The starting design was a nanobody of 125 residues, modelled with all three of its CDR loops against a helical surface of a histidine kinase from Desulfobacterales. The target sequence may represent just one domain of that protein. Nothing reported here was measured: structures and outcomes alike are computed predictions.

Target sequence: MENIDDLKKRLEVLGDKIREVKKRLPAHSVKPHQLMSLFELEDEYDDVLLKIRKIKQGQQGGRTTTTT

Starting nanobody: QVQLQESGGGLVQPGGSLRLSCAASGFTVSLVTMGWFRQAPGKEREFVAASSERRGSTNYADSVKGRFTISTDNAKNTVYLQMNSLNSGDTAVYYCAAVYTDDYGVTDPSEYDYWGQGTQVTVSS

Folding the sequences together gives this model.
């Protein structure tokens, strides 16, 4: 199963890729495949964040918590 | 190896200003929620401010709103807390913290994974 430390490393890799894609976007005439690539990376980033949140919530079952 | 190192604390007169810095290594500050907390003697650690760059959002405790400003310098991988109009109630050890989330509602210290060692801020008459 995925662990939080590996998921954090995945977030750093995805963050680097997102930054590089954004740097290479032209000031004009952005092609559809460039936008789709960025959206796919951002979606994967959000999916990894969700996985981390679910793991932490499962680890906190039986504790009093305020927000997530 | 994640490290957070606070600096910029010191002694200041009421009404004065300080800027705290928190240098981060082992992770990218723009990918996490960065927070500032403080702890006065005999009290629990309390929330001061948080910033999520991915969300473009900041959150402040009511007691510091309008006086303190959290900001980041991504080139230096550093987060700051500008503290203006300081009063004796601001005397505390200030801690920098980080967690992988874009949720700006993380005001509980238990939500944060990484912590600095703290820097003392003392406001004296």
């Amino acid at each position: 199963m995925e662990n939080i430390d590996d998921l954090k490393k995945r977030l750093e890799v995805l963050g680097d890729k997102i930054r590089e894609v954004k740097k290479r976007l032209p000031a004009h005439s952005v092609k559809p495949h460039q936008l789709m690539s960025l959206f796919e990376l951002e979606d994967e980033y959000d999916d990894v964040l969700l996985k981390i949140r679910k793991i932490k919530q499962g680890q906190q079952g039986g504790r009093t918590t305020t927000t997530t | 190896q994640v490290q957070l190192q606070e600096s910029g604390g010191g002694l200041v007169q009421p009404g004065g200003s300080l800027r705290l810095s928190c240098a981060a290594s082992g992770f990218t500050v723009s990918l996490v929620t960065m927070g500032w907390f403080r702890q006065a003697p005999g009290k629990e650690r309390e929330f001061v401010a948080a910033s999520s760059e991915r969300r473009g959002s900041t959150n402040y405790a009511d007691s510091v709103k309008g006086r303190f400003t959290i900001s980041t310098d991504n080139a230096k991988n550093t987060v700051y807390l500008q503290m203006n109009s300081l009063n004796s109630g601001d005397t505390a050890v200030y801690y920098c913290a980080a967690v992988y989330t874009d949720d700006y509602g993380v005001t509980d210290p238990s939500e944060y994974d990484y912590w600095g060692q703290g820097t003392q801020v003392t406001v004296s008459s």

Residues are numbered sequentially along each chain, without an antibody numbering scheme. In the binder's CDR1, Thr28 made backbone and side-chain hydrogen bonds to target Glu12, while Leu31 lay against target Glu12, Gly15 and Tyr45, with a backbone hydrogen bond to the tyrosine. In CDR2, Arg54 formed salt bridges with target Glu42 and Asp46 and rested on Tyr45. In CDR3, Tyr100 covered target Lys8 and Leu11 and hydrogen-bonded to Glu12, and Asp102 touched target Leu49, close to the like charge of Asp46. Further along that loop, Asp113 paired with target Lys8 and Lys56, and Tyr114 hydrogen-bonded to Lys8. Each round altered the template, meaning the best binder so far, and was judged against it.

Round 1 combined arginine 54 to tyrosine, tyrosine 100 to threonine and aspartate 108 to proline, and computed binding went down sharply. The variant could not be placed reliably on the target. Tyrosine lacks the charge that had paired with target Glu42 and Asp46, and threonine offers much less surface to Lys8 and Leu11, whereas binder Asp108 had no steady contact to lose. The loss could not be assigned to any single substitution.

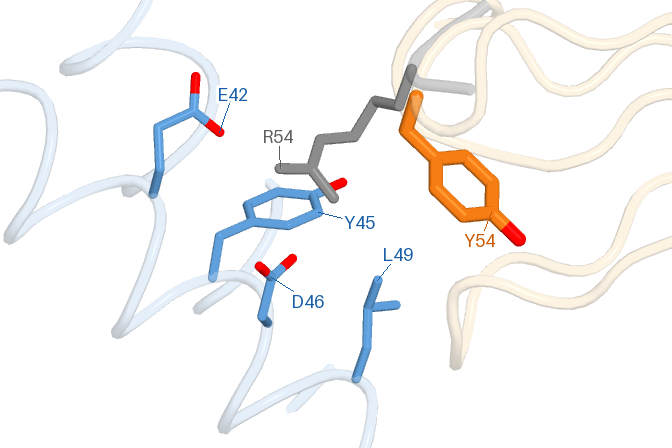
Arginine 54 to tyrosine, laid onto the earlier pose, with the old side chain in gray, the new one in orange and target Glu42, Tyr45, Asp46 and Leu49 in blue. In every panel, a dashed line is a polar contact in that particular model; the text goes by what most predictions agree on, which may be fewer bonds.

Round 2 changed aspartate 102 to valine, with a large predicted loss. The aspartate had sat against target Leu49 and near the negative Asp46, so a neutral, hydrophobic replacement might have seemed suitable. Yet no dependable pose emerged. The old contacts did not explain this, though the branched valine may have disturbed the shape of CDR3.

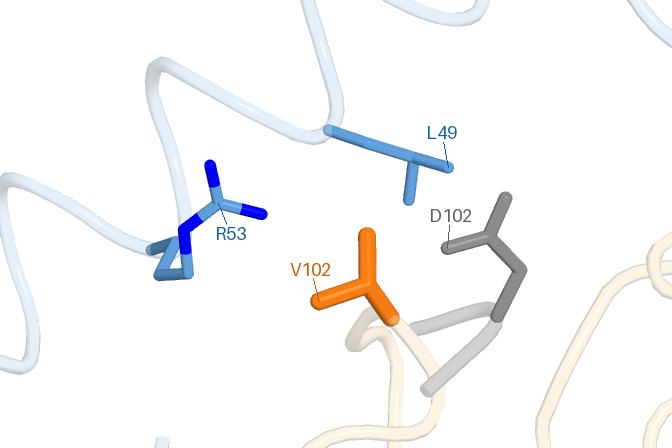
Aspartate 102 to valine, laid onto the earlier pose beside target Leu49 and Arg53.

In round 3, tyrosine 104 to proline, threonine 107 to leucine and aspartate 108 to proline together gave a lower predicted affinity. None of these positions held the target steadily before or after. Elsewhere, binder Tyr100 lost its hydrogen bond to target Glu12 and gained packing against Ile52, while binder Glu111 gained a backbone hydrogen bond to target Lys56. The loop seems to have settled differently, with the new contacts failing to compensate.

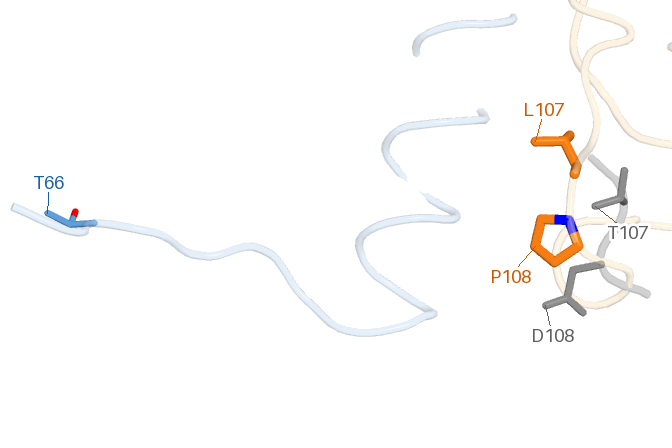
Aspartate 108 to proline and threonine 107 to leucine, shown with target Thr66.

Round 4 joined phenylalanine 27 to tyrosine, arginine 54 to asparagine and tyrosine 100 to histidine in a variant that was far less likely to bind, by the model. No credible placement was found. Binder Phe27 had only grazed target Glu12, but asparagine could not reproduce the arginine's salt bridges, and histidine offered a smaller, more polar ring to target Lys8 and Leu11. Any of the three substitutions could have contributed.

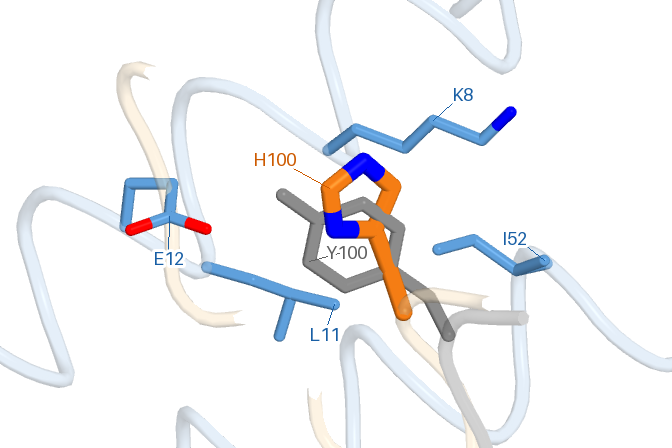
Tyrosine 100 to histidine, laid onto the earlier pose with target Lys8, Leu11, Glu12 and Ile52.

Round 5, aspartate 113 to histidine, was predicted to impair binding severely. The carboxylate had linked target Lys8 and Lys56, and its replacement left the binder without a reliable pose. Histidine is bulkier and mostly uncharged, so the likely cause was the removal of a negative charge from between the lysines. The starting design remained the template.

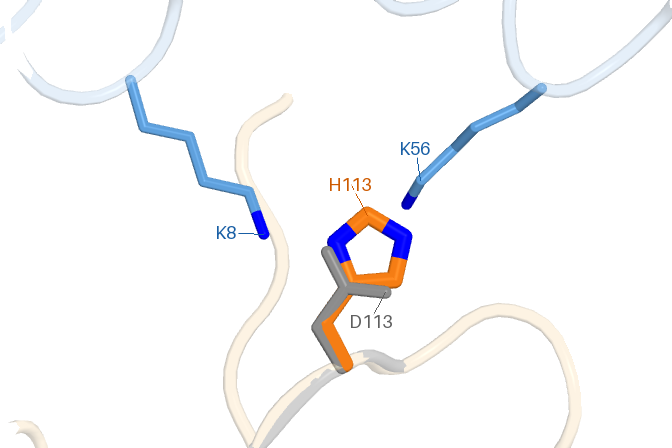
Aspartate 113 to histidine, laid onto the earlier pose with target Lys8 and Lys56.

Round 6 introduced glycine 56 to serine, serine 57 to glycine and aspartate 108 to proline, and computed binding went up. These residues had no lasting contact with the target in either form, so the contacts offered no explanation. Moving a glycine within CDR2 or stiffening CDR3 may have favored the bound loop shapes. The proline had also appeared in two losing combinations and was not tested alone. All three substitutions entered the template.

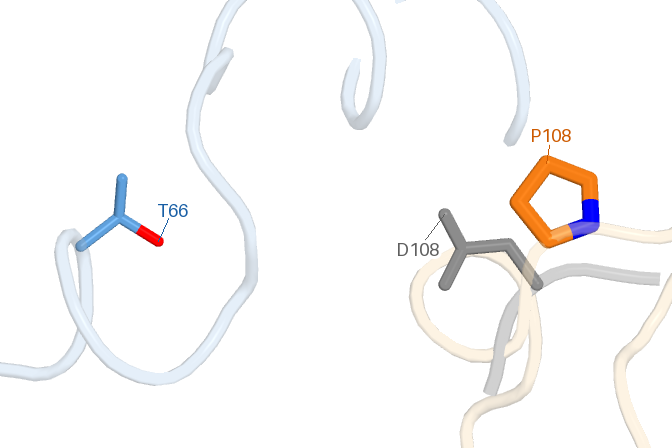
Aspartate 108 to proline, shown with target Thr66.

Round 7 changed valine 32 to threonine, a predicted gain that was carried forward. Neither side chain engaged the target steadily. Threonine keeps the branched shape of valine but exchanges a methyl group for a hydroxyl, which may have helped CDR1 to position the adjacent Leu31, although no change in contacts confirmed this.

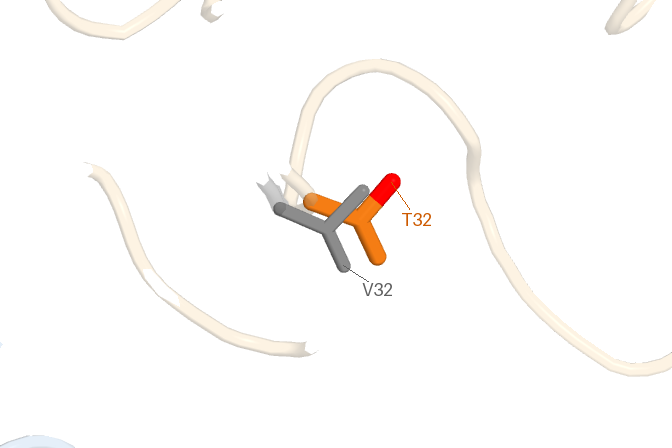
Valine 32 to threonine, with no target residue near enough to be drawn.

In round 8, aspartate 102 to glutamate left predicted affinity about the same. The longer acid still touched target Leu49 and still lay near Asp46, while binder Arg54 lost its salt bridge to that aspartate. Set beside the earlier valine, this suggested that the position suited an acidic side chain despite the nearby like charge. The template kept Asp102.

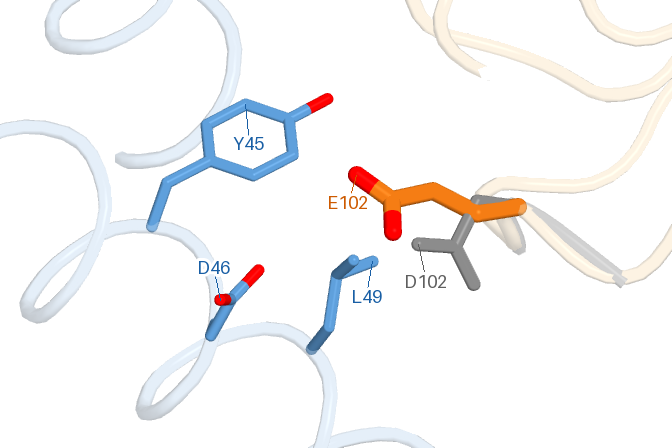
Aspartate 102 to glutamate, shown with target Tyr45, Asp46 and Leu49.

Round 9 changed arginine 54 to lysine, and predicted affinity was lower. Lysine preserved the packing against target Tyr45 and the salt bridge with Asp46, and it also touched Leu49, but it no longer paired with Glu42. Positive charge alone therefore seemed insufficient. The broad guanidinium group of arginine was probably better able to span the target's acids, and arginine stayed.

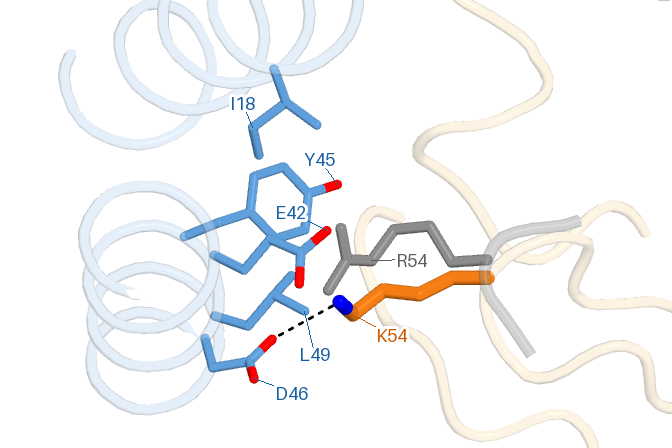
Arginine 54 to lysine, shown with target Ile18, Glu42, Tyr45, Asp46 and Leu49.

Round 10, serine 52 to asparagine, made the design more likely to bind, by the model, and gave a new template. The position had no persistent target contact before or after, leaving the gain unexplained at the interface. Asparagine often stabilizes turns through hydrogen bonds to nearby backbone, and it may have supported the loop carrying binder Arg54.

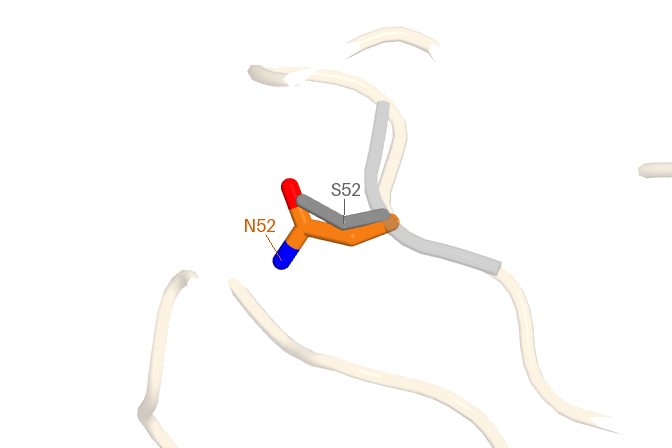
Serine 52 to asparagine, with no target residue close enough to appear.

Round 11 changed tyrosine 100 to serine, and computed binding fell steeply. In the template, the ring lay across target Lys8, Leu11 and Glu12, and the residue hydrogen-bonded to the glutamate. The variant had no trustworthy pose. Serine also bears a hydroxyl, but presumably held it too near the backbone and left the packing surface uncovered.

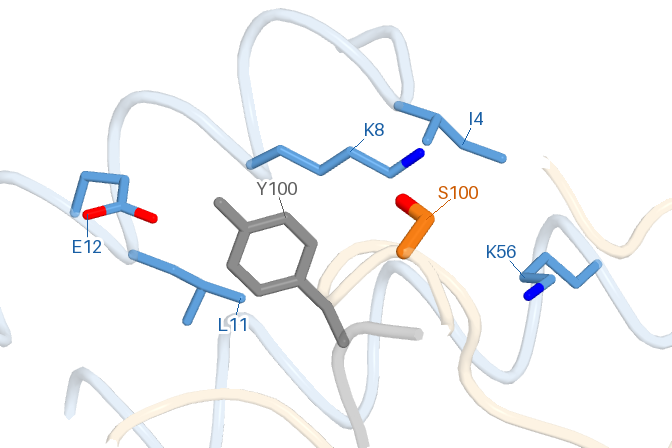
Tyrosine 100 to serine, laid onto the earlier pose with target Ile4, Lys8, Leu11, Glu12 and Lys56.

In round 12, phenylalanine 27 to tyrosine brought a large predicted loss. Phenylalanine had merely brushed target Glu12, and tyrosine made no steady contact. The pose shifted, however, and Glu12 lost both its hydrogen bonding with binder Thr28 and its packing with binder Leu31. An added hydroxyl may have been enough to disturb the way this ring supported CDR1.

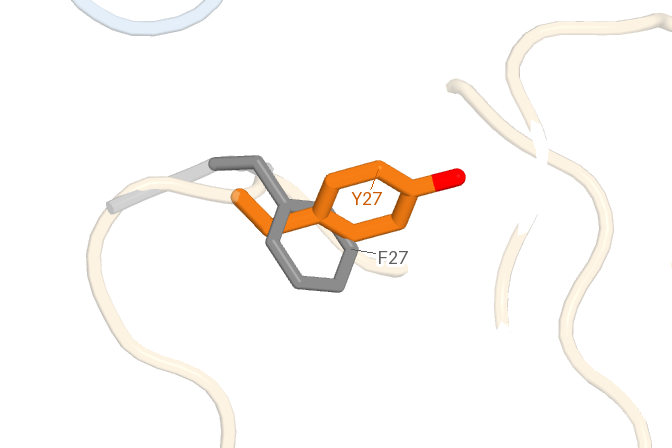
Phenylalanine 27 to tyrosine, with the old binder laid onto the new pose and no target residue near enough to be drawn.

Round 13, tyrosine 100 to asparagine, left predicted affinity much lower. The model found no convincing arrangement for the complex. An amide can donate a hydrogen bond, as the tyrosine had to target Glu12, but this short polar side chain probably could neither reach as far nor cover the nonpolar parts of Lys8 and Leu11.

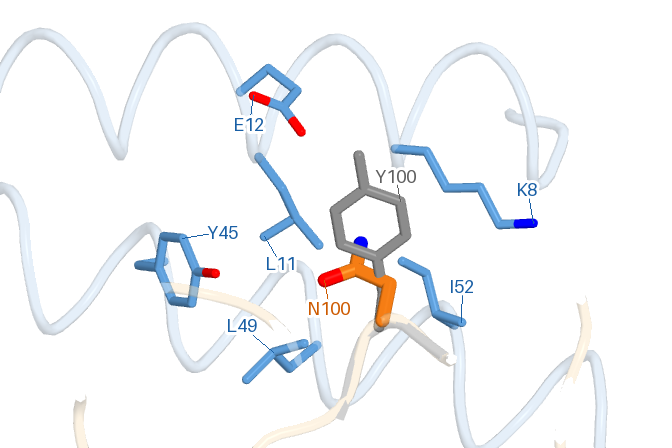
Tyrosine 100 to asparagine, laid onto the earlier pose with target Lys8, Leu11, Glu12, Tyr45, Leu49 and Ile52.

Round 14 changed phenylalanine 27 to isoleucine and was predicted to impair binding greatly. Both residues made only glancing contact with target Glu12, so the interface did not account for the difference. Since neither a hydroxylated ring nor a branched hydrocarbon had served, the particular shape of phenylalanine probably mattered within the nanobody itself.

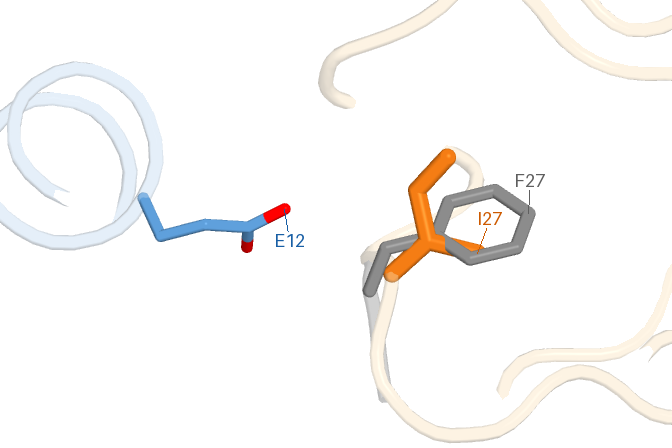
Phenylalanine 27 to isoleucine, shown with target Glu12.

With threonine 28 to asparagine, in round 15, computed binding was essentially unchanged. Asparagine reproduced the backbone and side-chain hydrogen bonds to target Glu12, which suggested that either small polar donor could fill the role. The template retained threonine.

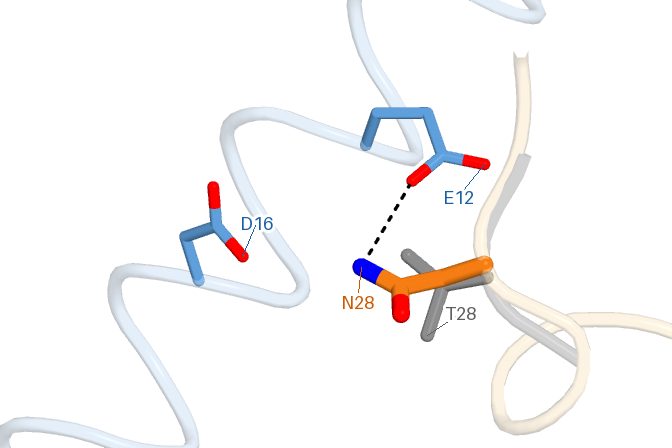
Threonine 28 to asparagine, shown with target Glu12 and Asp16.

Round 16 tested arginine 54 to tyrosine alone, and the design was far less likely to bind, by the model. The ring still rested on target Tyr45, but the salt bridges to Glu42 and Asp46 were gone. Binder Arg55 now paired with target Asp46, and binder Asp102 with target Arg53. These new ion pairs apparently could not replace an arginine that also reached Glu42.

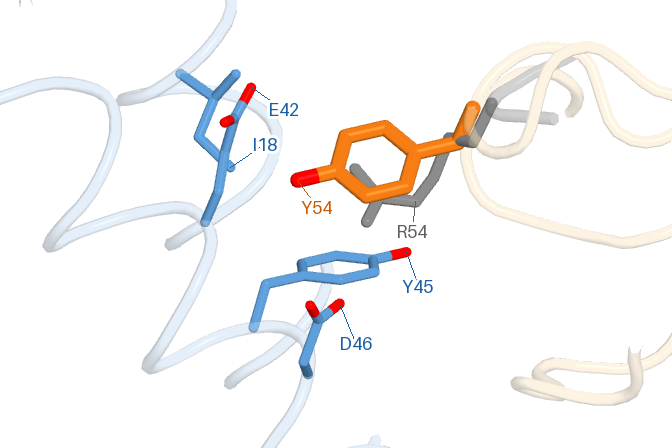
Arginine 54 to tyrosine, shown with target Ile18, Glu42, Tyr45 and Asp46.

Round 17 changed tyrosine 100 to glutamine, and computed binding went down by a wide margin. Glutamine still touched target Leu11 but gave up the contacts with Lys8 and Glu12. The pose moved, separating binder Thr28 and Leu31 from target Glu12, while binder Arg55 gained a salt bridge with target Asp46. The tyrosine thus appeared to help hold CDR1 in register as well as making contacts of its own.

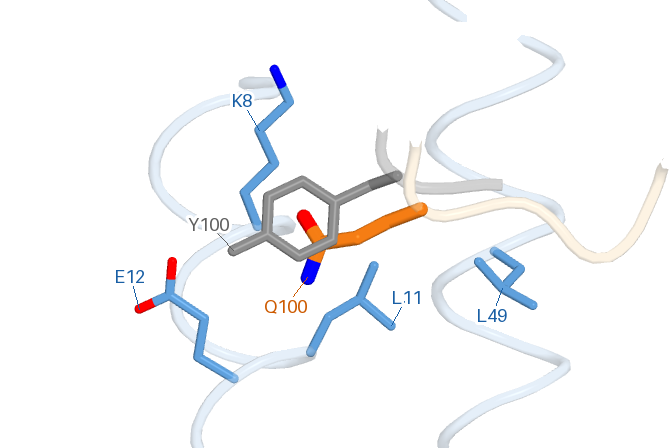
Tyrosine 100 to glutamine, shown with target Lys8, Leu11, Glu12 and Leu49.

The best design overall was the template established in round 10. It carried valine 32 to threonine, serine 52 to asparagine, glycine 56 to serine, serine 57 to glycine and aspartate 108 to proline, and its predicted affinity was much higher than that of the start. Its confidently modelled interface preserved the original contacts, with added packing of binder Tyr100 against target Glu12 and of binder Tyr114 against target Lys8.

Final nanobody: QVQLQESGGGLVQPGGSLRLSCAASGFTVSLTTMGWFRQAPGKEREFVAASNERRSGTNYADSVKGRFTISTDNAKNTVYLQMNSLNSGDTAVYYCAAVYTDDYGVTPPSEYDYWGQGTQVTVSS

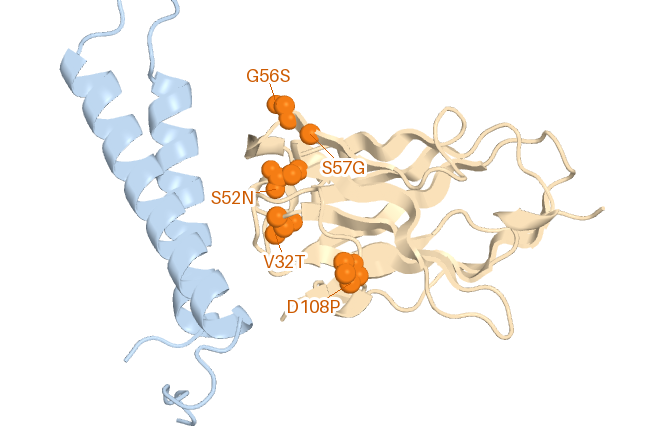
The whole final complex, with the target in pale blue, the binder in pale orange and the side chains that differ from the start as orange spheres.

For this target, the predictions favored a binder with arginine at 54 to span target Glu42 and Asp46, aspartate at 113 to pair with target Lys8 and Lys56, and tyrosine at 100 to cover target Lys8 and Leu11 while hydrogen-bonding to Glu12. They accepted threonine or asparagine at binder position 28 as a further partner for that glutamate, and either acid at 102 against target Leu49. Binder Leu31 and Tyr114 completed the interface, although alternatives to them were not tested.

The predictions disfavored smaller polar residues at binder position 100, lysine or tyrosine at 54, histidine at 113 and valine at 102. They also favored keeping binder Phe27, however little it touched the target. Every predicted gain came from loop positions without steady target contact, so the favored course was to preserve the contacting side chains and vary the residues around them.